Biochemist: The target is CheW, a chemotaxis protein from a Polyangiaceae bacterium, possibly just one domain of it. The binder is a nanobody, numbered sequentially rather than by an antibody scheme.

Target: MTRAIGTPKRRSRLRHDPDRSLVGFIVADVHYAVRIETVREIIVPVPLAQLPHLPAAVAGVADHRGDVIPVIDLRKRFGAPEGEPSSRTKWILIRTPGGDLGLAVDSITDVFGTAGQPIRSAPNVDGAMEGVVLGVTSYEDSMVFVLDTSAFDGVVSAVDGGQKPNWKGEY

Starting nanobody: DVQLQASGGGSVQAGGSLRLSCVASQNDFNPRAVGWYRQVPGSQRERVALIILKYTQYAGSVEGRFTISRDNAKNSIYLQMNNLKPEDSAVYYCRALETSGYWGQGTQVTVSS

A model of the two together, with the target as the first chain:
């Protein structure tokens, strides 16, 4: 590493960090994952408030530590059958270039690396998932769709452009 | 290469407790996610506990009895196992996300009736 820069904060080490690590989850019996570096927190669901004009796949907004975040219902986003929340239901809070948001998932499965199983192009991805899937990989004999978290930037922008909700964090 | 090794196993009577440790071969290794797994010979490995950042999750068979924790001062991850049952007998492994291909030798837990 050379000295002159404003790019990396660490200056003296070669990069070998396996940041290509994935958090796996299930939505409607399909396996997905997001890269762990985008994950801010995983929480159990809390009460949601509604705002006018939210995108159709947004379940609502939540107060998380004083910040208003939208929560996406991934079953609706992917056109899957509706399901009932269970004790396994979790929200994965992610950072996108447009801001933070939550992904409502049916369950967390495992964490795993992509070493030896590279993320590949996902042939035959239907239109509902086009532009949202970064690629595919395998874990424990299941095909896993890796999501491109930047695909959700429009959701964050829509919420930020609206009025701040007047809500209580009652559950 | 950094390796994780589970330790702290042993023999205990049913109803007893054990605390397993997950120790890294390098002291500055701080994994963002670690799983605890167990395996009985001839069976597939079962995930029993998972920690991702501060989030913890347990298999239904151990929930309420096992607790995963992290001690940042010692750079260690623990699995506290209480109210142990004979069906908890297995070789236990820990695995970090950053070392996902390595299982190590594990540590044997044996619970007598």
């Amino acid at each position: 590493m050379t000295r002159a820069i404003g790019t990396p904060k660490r200056r003296s080490r070669l990069r070998h960090d396996p940041d290509r690590s994935l958090v796996g989850f299930i939505v409607a019996d399909v396996h997905y994952a997001v890269r762990i570096e985008t994950v801010r927190e995983i929480i159990v669901p809390v009460p949601l408030a509604q705002l006018p004009h939210l995108p159709a796949a947004v379940a609502g907004v939540a107060d998380h530590r004083g910040d208003v975040i939208p929560v996406i219902d991934l079953r609706k986003r992917f056109g899957a059958p509706e399901g009932e929340p269970s004790s396994r239901t979790k929200w994965i809070l992610i950072r996108t270039p447009g801001g933070d948001l939550g992904l409502a998932v049916d369950s967390i499965t495992d964490v795993f690396g992509t070493a030896g199983q590279p993320i590949r192009s996902a042939p035959n991805v239907d239109g509902a998932m086009e532009g949202v899937v970064l690629g595919v990989t395998s874990y424990e004999d299941s095909m896993v769709f890796v999501l491109d978290t930047s695909a959700f930037d429009g959701v964050v922008s829509a919420v930020d452009g609206g009025q701040k909700p007047n809500w209580k964090g009652e559950y | 290469d950094v390796q994780l090794q589970a330790s702290g196993g042993g023999s205990v009577q049913a109803g007893g407790s054990l605390r397993l440790s997950c120790v890294a071969s390098q002291n500055d290794f701080n994994p963002r996610a670690v799983g605890w797994y167990r395996q009985v010979p001839g069976s597939q490995r079962e995930r029993v506990a998972l920690i991702i950042l501060k989030y913890t999750q347990y298999a239904g068979s151990v929930e309420g009895r096992f607790t995963i924790s992290r001690d940042n001062a010692k750079n260690s991850i623990y699995l506290q196992m209480n109210n142990l049952k004979p069906e908890d007998s297995a070789v236990y492994y820990c695995r970090a996300l950053e070392t996902s291909g390595y299982w190590g030798q594990g540590t044997q837990v044996t619970v007598s009736s």

Where is the site?

Structural biologist: It spans the target's strand residues V23, R40 to I42, K90 and I108 to F112, a helical turn around I36, and the loop from R15 to S21. Every structure here is computed, and all statements about binding are inferred from those models, with nothing measured. We compare each mutant with the reference, the best design so far.

Biochemist: What about S to Y at position 100, in CDR3?

Structural biologist: The serine only grazes target G113. Predicted affinity rises, and this mutant becomes the reference. The tyrosine rests against G113, probably covering surface that serine is too short to reach, although binder L97 loses touch with target I36.

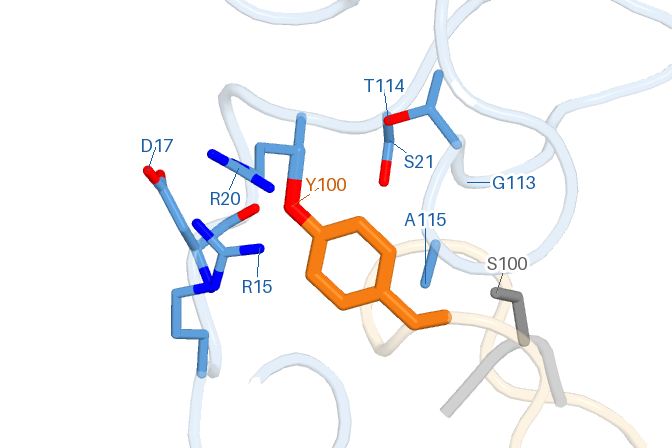
S to Y at position 100 near target R20, S21 and G113, with the old binder laid onto the new pose (old side chain gray, new orange, target blue). Here and below, any dashes link polar atoms that lie close in one sampled model; the discussion ignores those that don't recur across predictions.

Biochemist: And Y to H at position 55, with Y to S at position 100?

Structural biologist: Y55, in CDR2, lies against target I42, K90 and I108, and Y100 against G113. The pair is predicted to be neutral, so the reference stays. The binder moves, histidine keeps I42 and K90, and serine finds no stable partner. A smaller ring may suffice at 55.

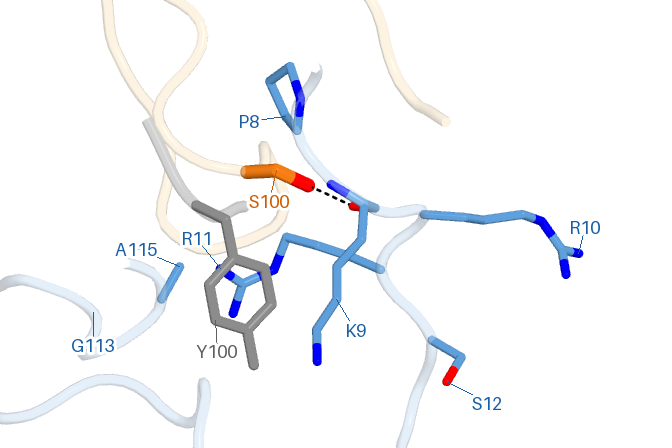
Y to S at position 100, with target R11, S12 and G113.

Biochemist: What does A to I at position 33 do?

Structural biologist: This CDR1 alanine sits against target V111. Predicted affinity falls sharply, and no reliable complex emerges. The space probably fits a methyl group but not a branched side chain.

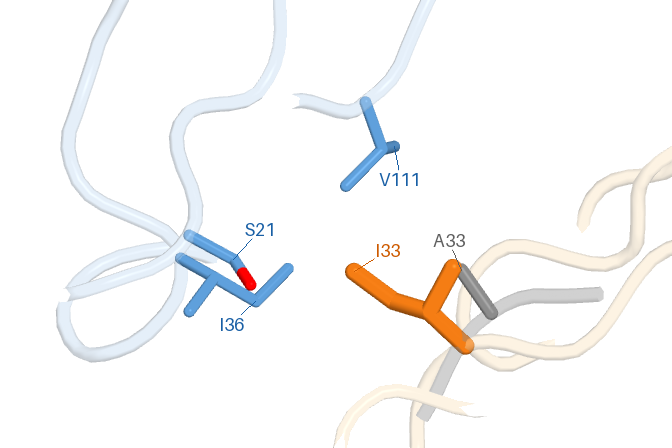
A to I at position 33, with target S21, I36 and V111.

Biochemist: Suppose we take A to L at position 33 and L to F at position 50?

Structural biologist: A33 touches target V111, and L50, in CDR2, touches D110. Together they are predicted to be strongly deleterious, again without a trustworthy pose. Crowding at 33 would fit the isoleucine result, but phenylalanine could contribute too.

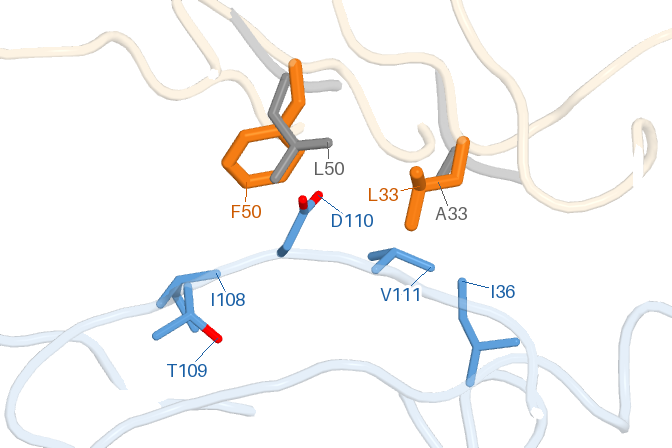
A to L at position 33 and L to F at position 50, laid onto the earlier pose, with target D110 and V111.

Biochemist: How about L to V at position 50, plus Y to F at position 55?

Structural biologist: L50 leans on target D110, and Y55 on I42, K90 and I108. Predicted affinity falls. Phenylalanine keeps all three partners, but valine hardly reaches D110, and the repositioned binder loses the contact between its I52 and target V23. The shorter side chain may be responsible, though the missing hydroxyl could also matter.

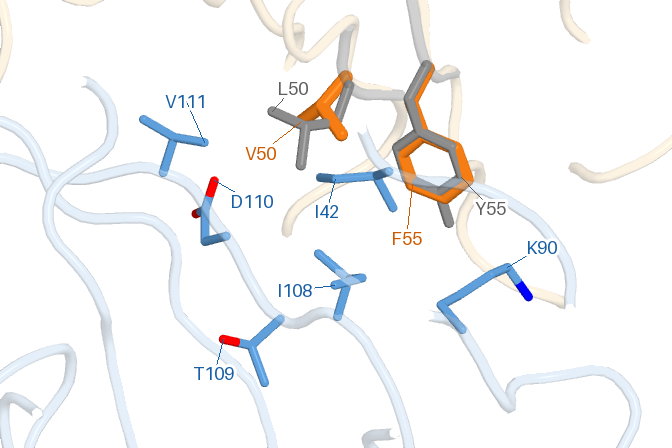
L to V at position 50 and Y to F at position 55, with target I42, K90, I108 and D110.

Biochemist: And Y to S at position 55, with A to Q at position 59?

Structural biologist: Y55 covers that same patch, while A59 has no consistent target contact. Predicted affinity falls steeply. Serine touches I42 and hydrogen bonds to its backbone, but gives up K90 and I108, and glutamine contacts nothing steadily. The binder shifts, and its Q57 loses a hydrogen bond to the target's I108 backbone. One new polar bond probably cannot replace the ring.

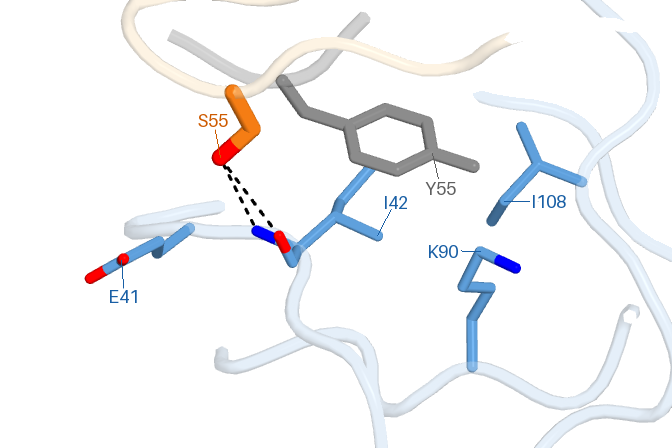
Y to S at position 55, with target I42, K90 and I108.

Biochemist: What happens with R to F at position 32?

Structural biologist: In the reference, this CDR1 arginine runs alongside target I36 and E37. The mutation is predicted to be highly deleterious, leaving no credible binding mode. A rigid, nonpolar ring may suit this partly acidic spot less than a flexible, positive side chain.

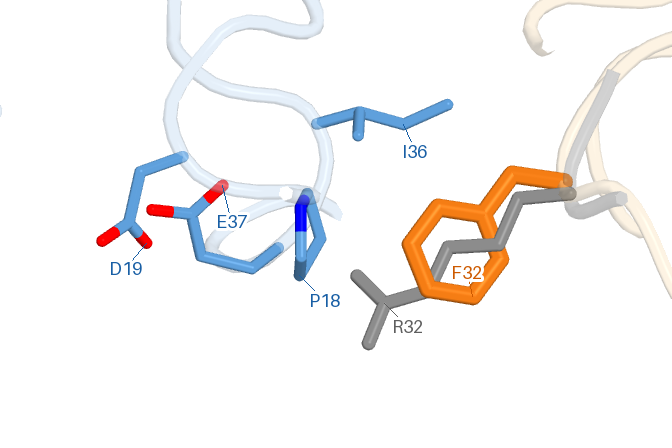
R to F at position 32, with target D19, I36 and E37.

Biochemist: Then Y to V at position 55, together with A to D at position 59?

Structural biologist: The tyrosine spans target I42, K90 and I108, and the alanine has no regular partner. Predicted affinity falls a long way, and the binder cannot be placed with confidence. Valine may be too short for the patch, but the added charge at 59 is a suspect too.

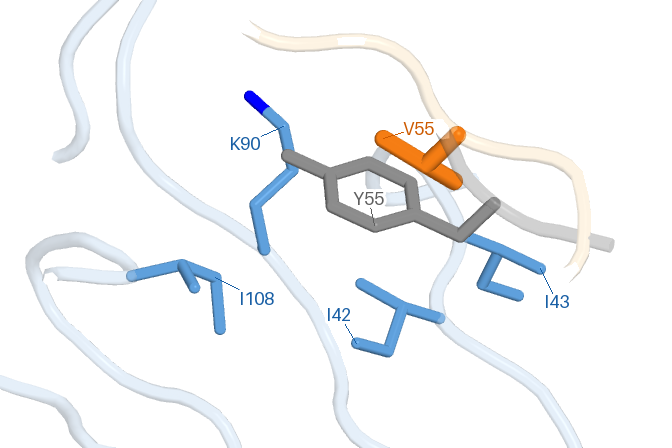
Y to V at position 55, with target I42, K90 and I108.

Biochemist: What of E to D at position 98 and Y to S at position 100?

Structural biologist: E98 touches target I36 and hydrogen bonds through its backbone to S21, while Y100 meets G113. Predicted affinity holds about level, and we keep the reference. In an altered pose, aspartate retains the S21 bond but loses I36, and serine bonds to the backbone of target R15 and D17. Those bonds may offset the lost packing.

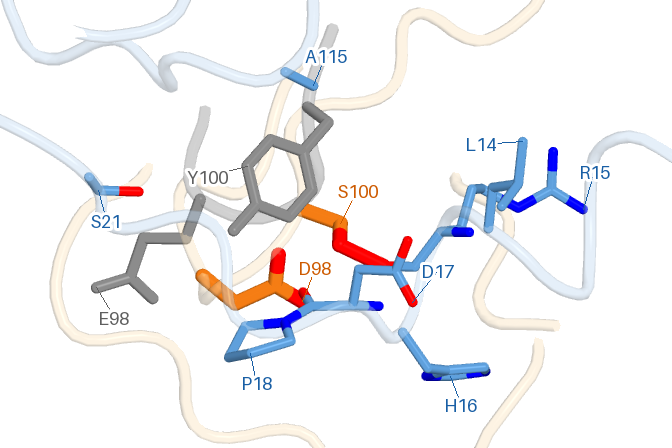
E to D at position 98 and Y to S at position 100, with target R15, D17 and S21.

Biochemist: And R to K at position 32, with L to F at position 97?

Structural biologist: R32 lies along target I36 and E37, and L97, in CDR3, contacts V111. The combination is predicted to be beneficial and becomes the reference. Lysine hydrogen bonds to the backbone of I36, E37 and V39, while phenylalanine covers S21, V111 and F112. As the binder resettles, its L50 reaches target V111, its R95 pairs with D17, and its T99 meets R20. An amine suits backbone carbonyls and a ring suits hydrophobic surface, so either mutation could be responsible.

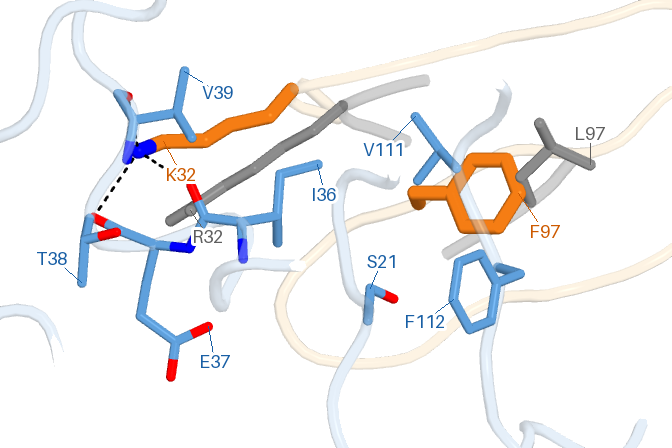
R to K at position 32 and L to F at position 97, with target I36, E37, V39, V111 and F112.

Biochemist: How does T to E at position 99 fare?

Structural biologist: T99 rests on target R20, and its backbone hydrogen bonds to S21. The change is predicted to be neutral and is not kept. Glutamate preserves those contacts and adds a salt bridge to R20. The cost of stripping water from the charges may cancel the gain.

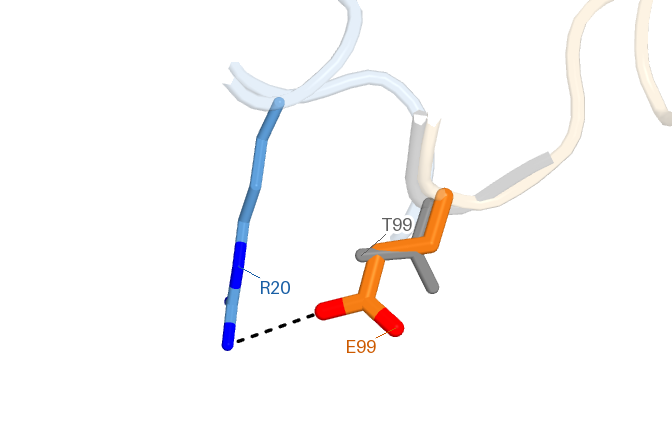
T to E at position 99, with target R20.

Biochemist: What about Y to D at position 55, with F to G at position 97?

Structural biologist: Y55 contacts target I42, K90 and I108, and F97 contacts S21, V111 and F112. Predicted affinity falls heavily. Aspartate forms a salt bridge with K90 but loses I108, and glycine merely brushes S21. The binder moves, breaking its K32 bond to target V39 and its R47 salt bridge to D110. Removing both rings probably leaves too much hydrophobic surface uncovered.

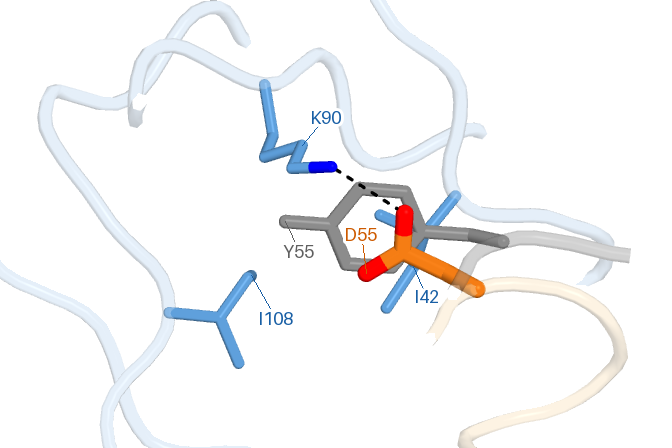
Y to D at position 55, with target I42, K90 and I108.

Biochemist: And Y to G at position 55, alongside R to W at position 95?

Structural biologist: Y55 has its usual partners, and R95, in CDR3, forms a salt bridge with target D17. This mutant is predicted to be severely deleterious, with no dependable complex to inspect. It removes a packing surface and a charge pair while adding bulk at 95, and we cannot separate those effects.

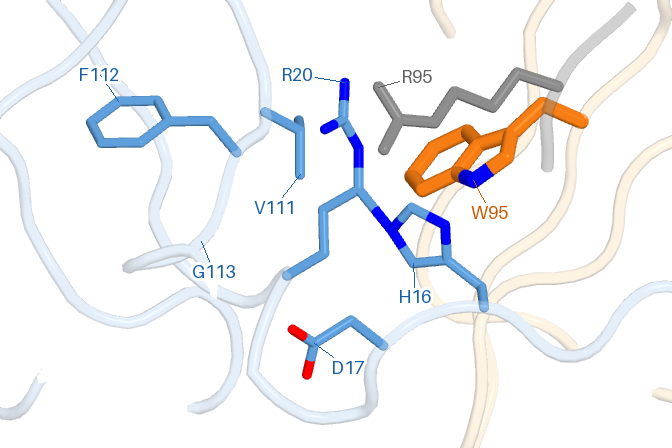
R to W at position 95, with target D17, R20 and V111.

Biochemist: What does K to S at position 54 do?

Structural biologist: This CDR2 lysine makes no lasting contact with the target. Predicted affinity is essentially unchanged, so the reference stands. Serine makes none either, which probably explains the indifference.

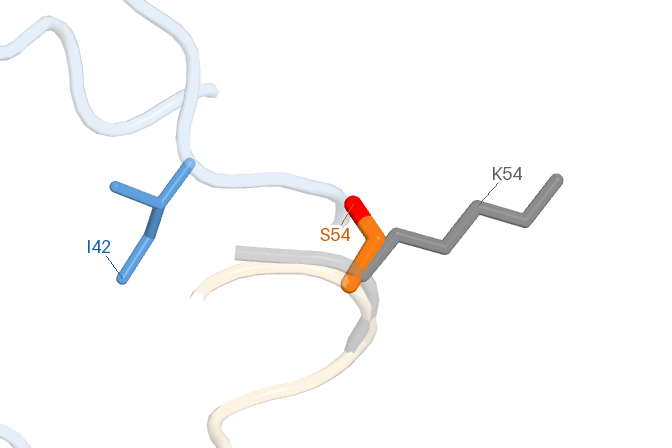
K to S at position 54, with target I42.

Biochemist: And L to R at position 50?

Structural biologist: The leucine now touches target D110 and V111. The mutation is predicted to be deleterious. Arginine gains a salt bridge to D110 and a hydrogen bond to the T109 backbone, but loses V111. The binder shifts, its Y37 lets go of D110, and its R47 leaves the T109 backbone for target Y139 and E140. The new charge pair seems to disrupt more than it adds.

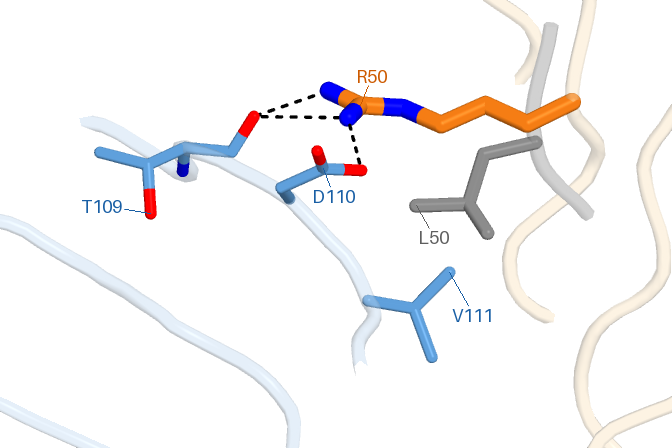
L to R at position 50, with target T109, D110 and V111.

Biochemist: How about Y to D at position 55, with Y to S at position 100?

Structural biologist: Y55 covers target I42, K90 and I108, and Y100 now lies along the loop at H16, P18, D19 and R20. Predicted affinity falls. Aspartate is left with only a salt bridge to K90, while serine bonds to H16 and touches P18. Lost packing at either position could explain it. The drop is milder than when D55 comes with G97, hinting that F97 matters.

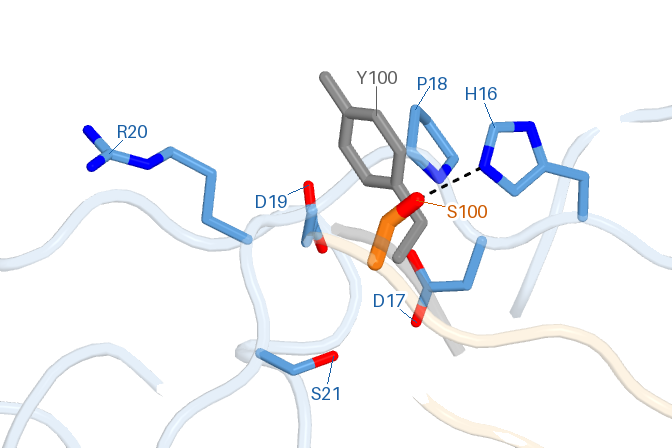
Y to S at position 100, with target H16, P18, D19 and R20.

Biochemist: And I to L at position 52, with K to S at position 54?

Structural biologist: I52, in CDR2, contacts target I42 and V111, while K54 has no steady partner. Predicted affinity rises, making this the reference. Leucine keeps both contacts and adds V23, and serine hydrogen bonds to the I42 backbone. Binder L53 also reaches target E41, although bonds from binder Y37 to D110 and T99 to S21 are lost. Since the serine alone is neutral, the gain probably comes from leucine's shape, by itself or in combination.

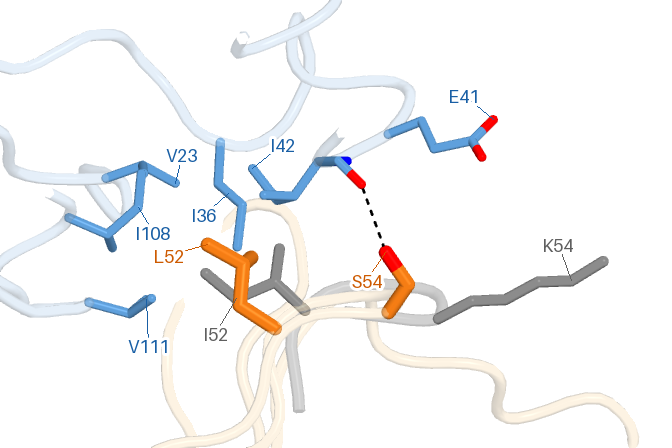
I to L at position 52 and K to S at position 54, with target V23, I42 and V111.

Biochemist: Which design comes out best overall?

Structural biologist: That last one, carrying K32, L52, S54, F97 and Y100. Its predicted affinity is far above the start, and its interface is modelled with confidence.

Final nanobody: DVQLQASGGGSVQAGGSLRLSCVASQNDFNPKAVGWYRQVPGSQRERVALILLSYTQYAGSVEGRFTISRDNAKNSIYLQMNNLKPEDSAVYYCRAFETYGYWGQGTQVTVSS

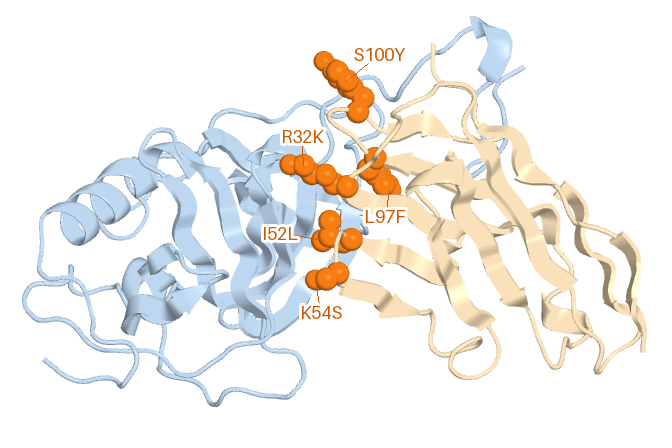
The whole final complex, with the target pale blue, the binder pale orange and side chains that differ from the start as orange spheres.

Biochemist: So what does this target want from a binder?

Structural biologist: The predictions favor close hydrophobic coverage around target V111: a small alanine at binder position 33, leucines at 50 and 52, and phenylalanine at 97. They favor a ring at 55 over target I42, K90 and I108, though that position never changes alone. Around this core, they favor lysine at 32 for the target backbone near I36, and retain arginines at 47 and 95 for target D110 and D17. CDR3 follows the target's loop through backbone hydrogen bonds, with tyrosine at 100 helpful but apparently replaceable in some combinations. Positions 54 and 99 tolerate the substitutions seen. The things to avoid are bulk at 33, phenylalanine at 32, small side chains at 55, and giving up hydrophobic packing for a salt bridge.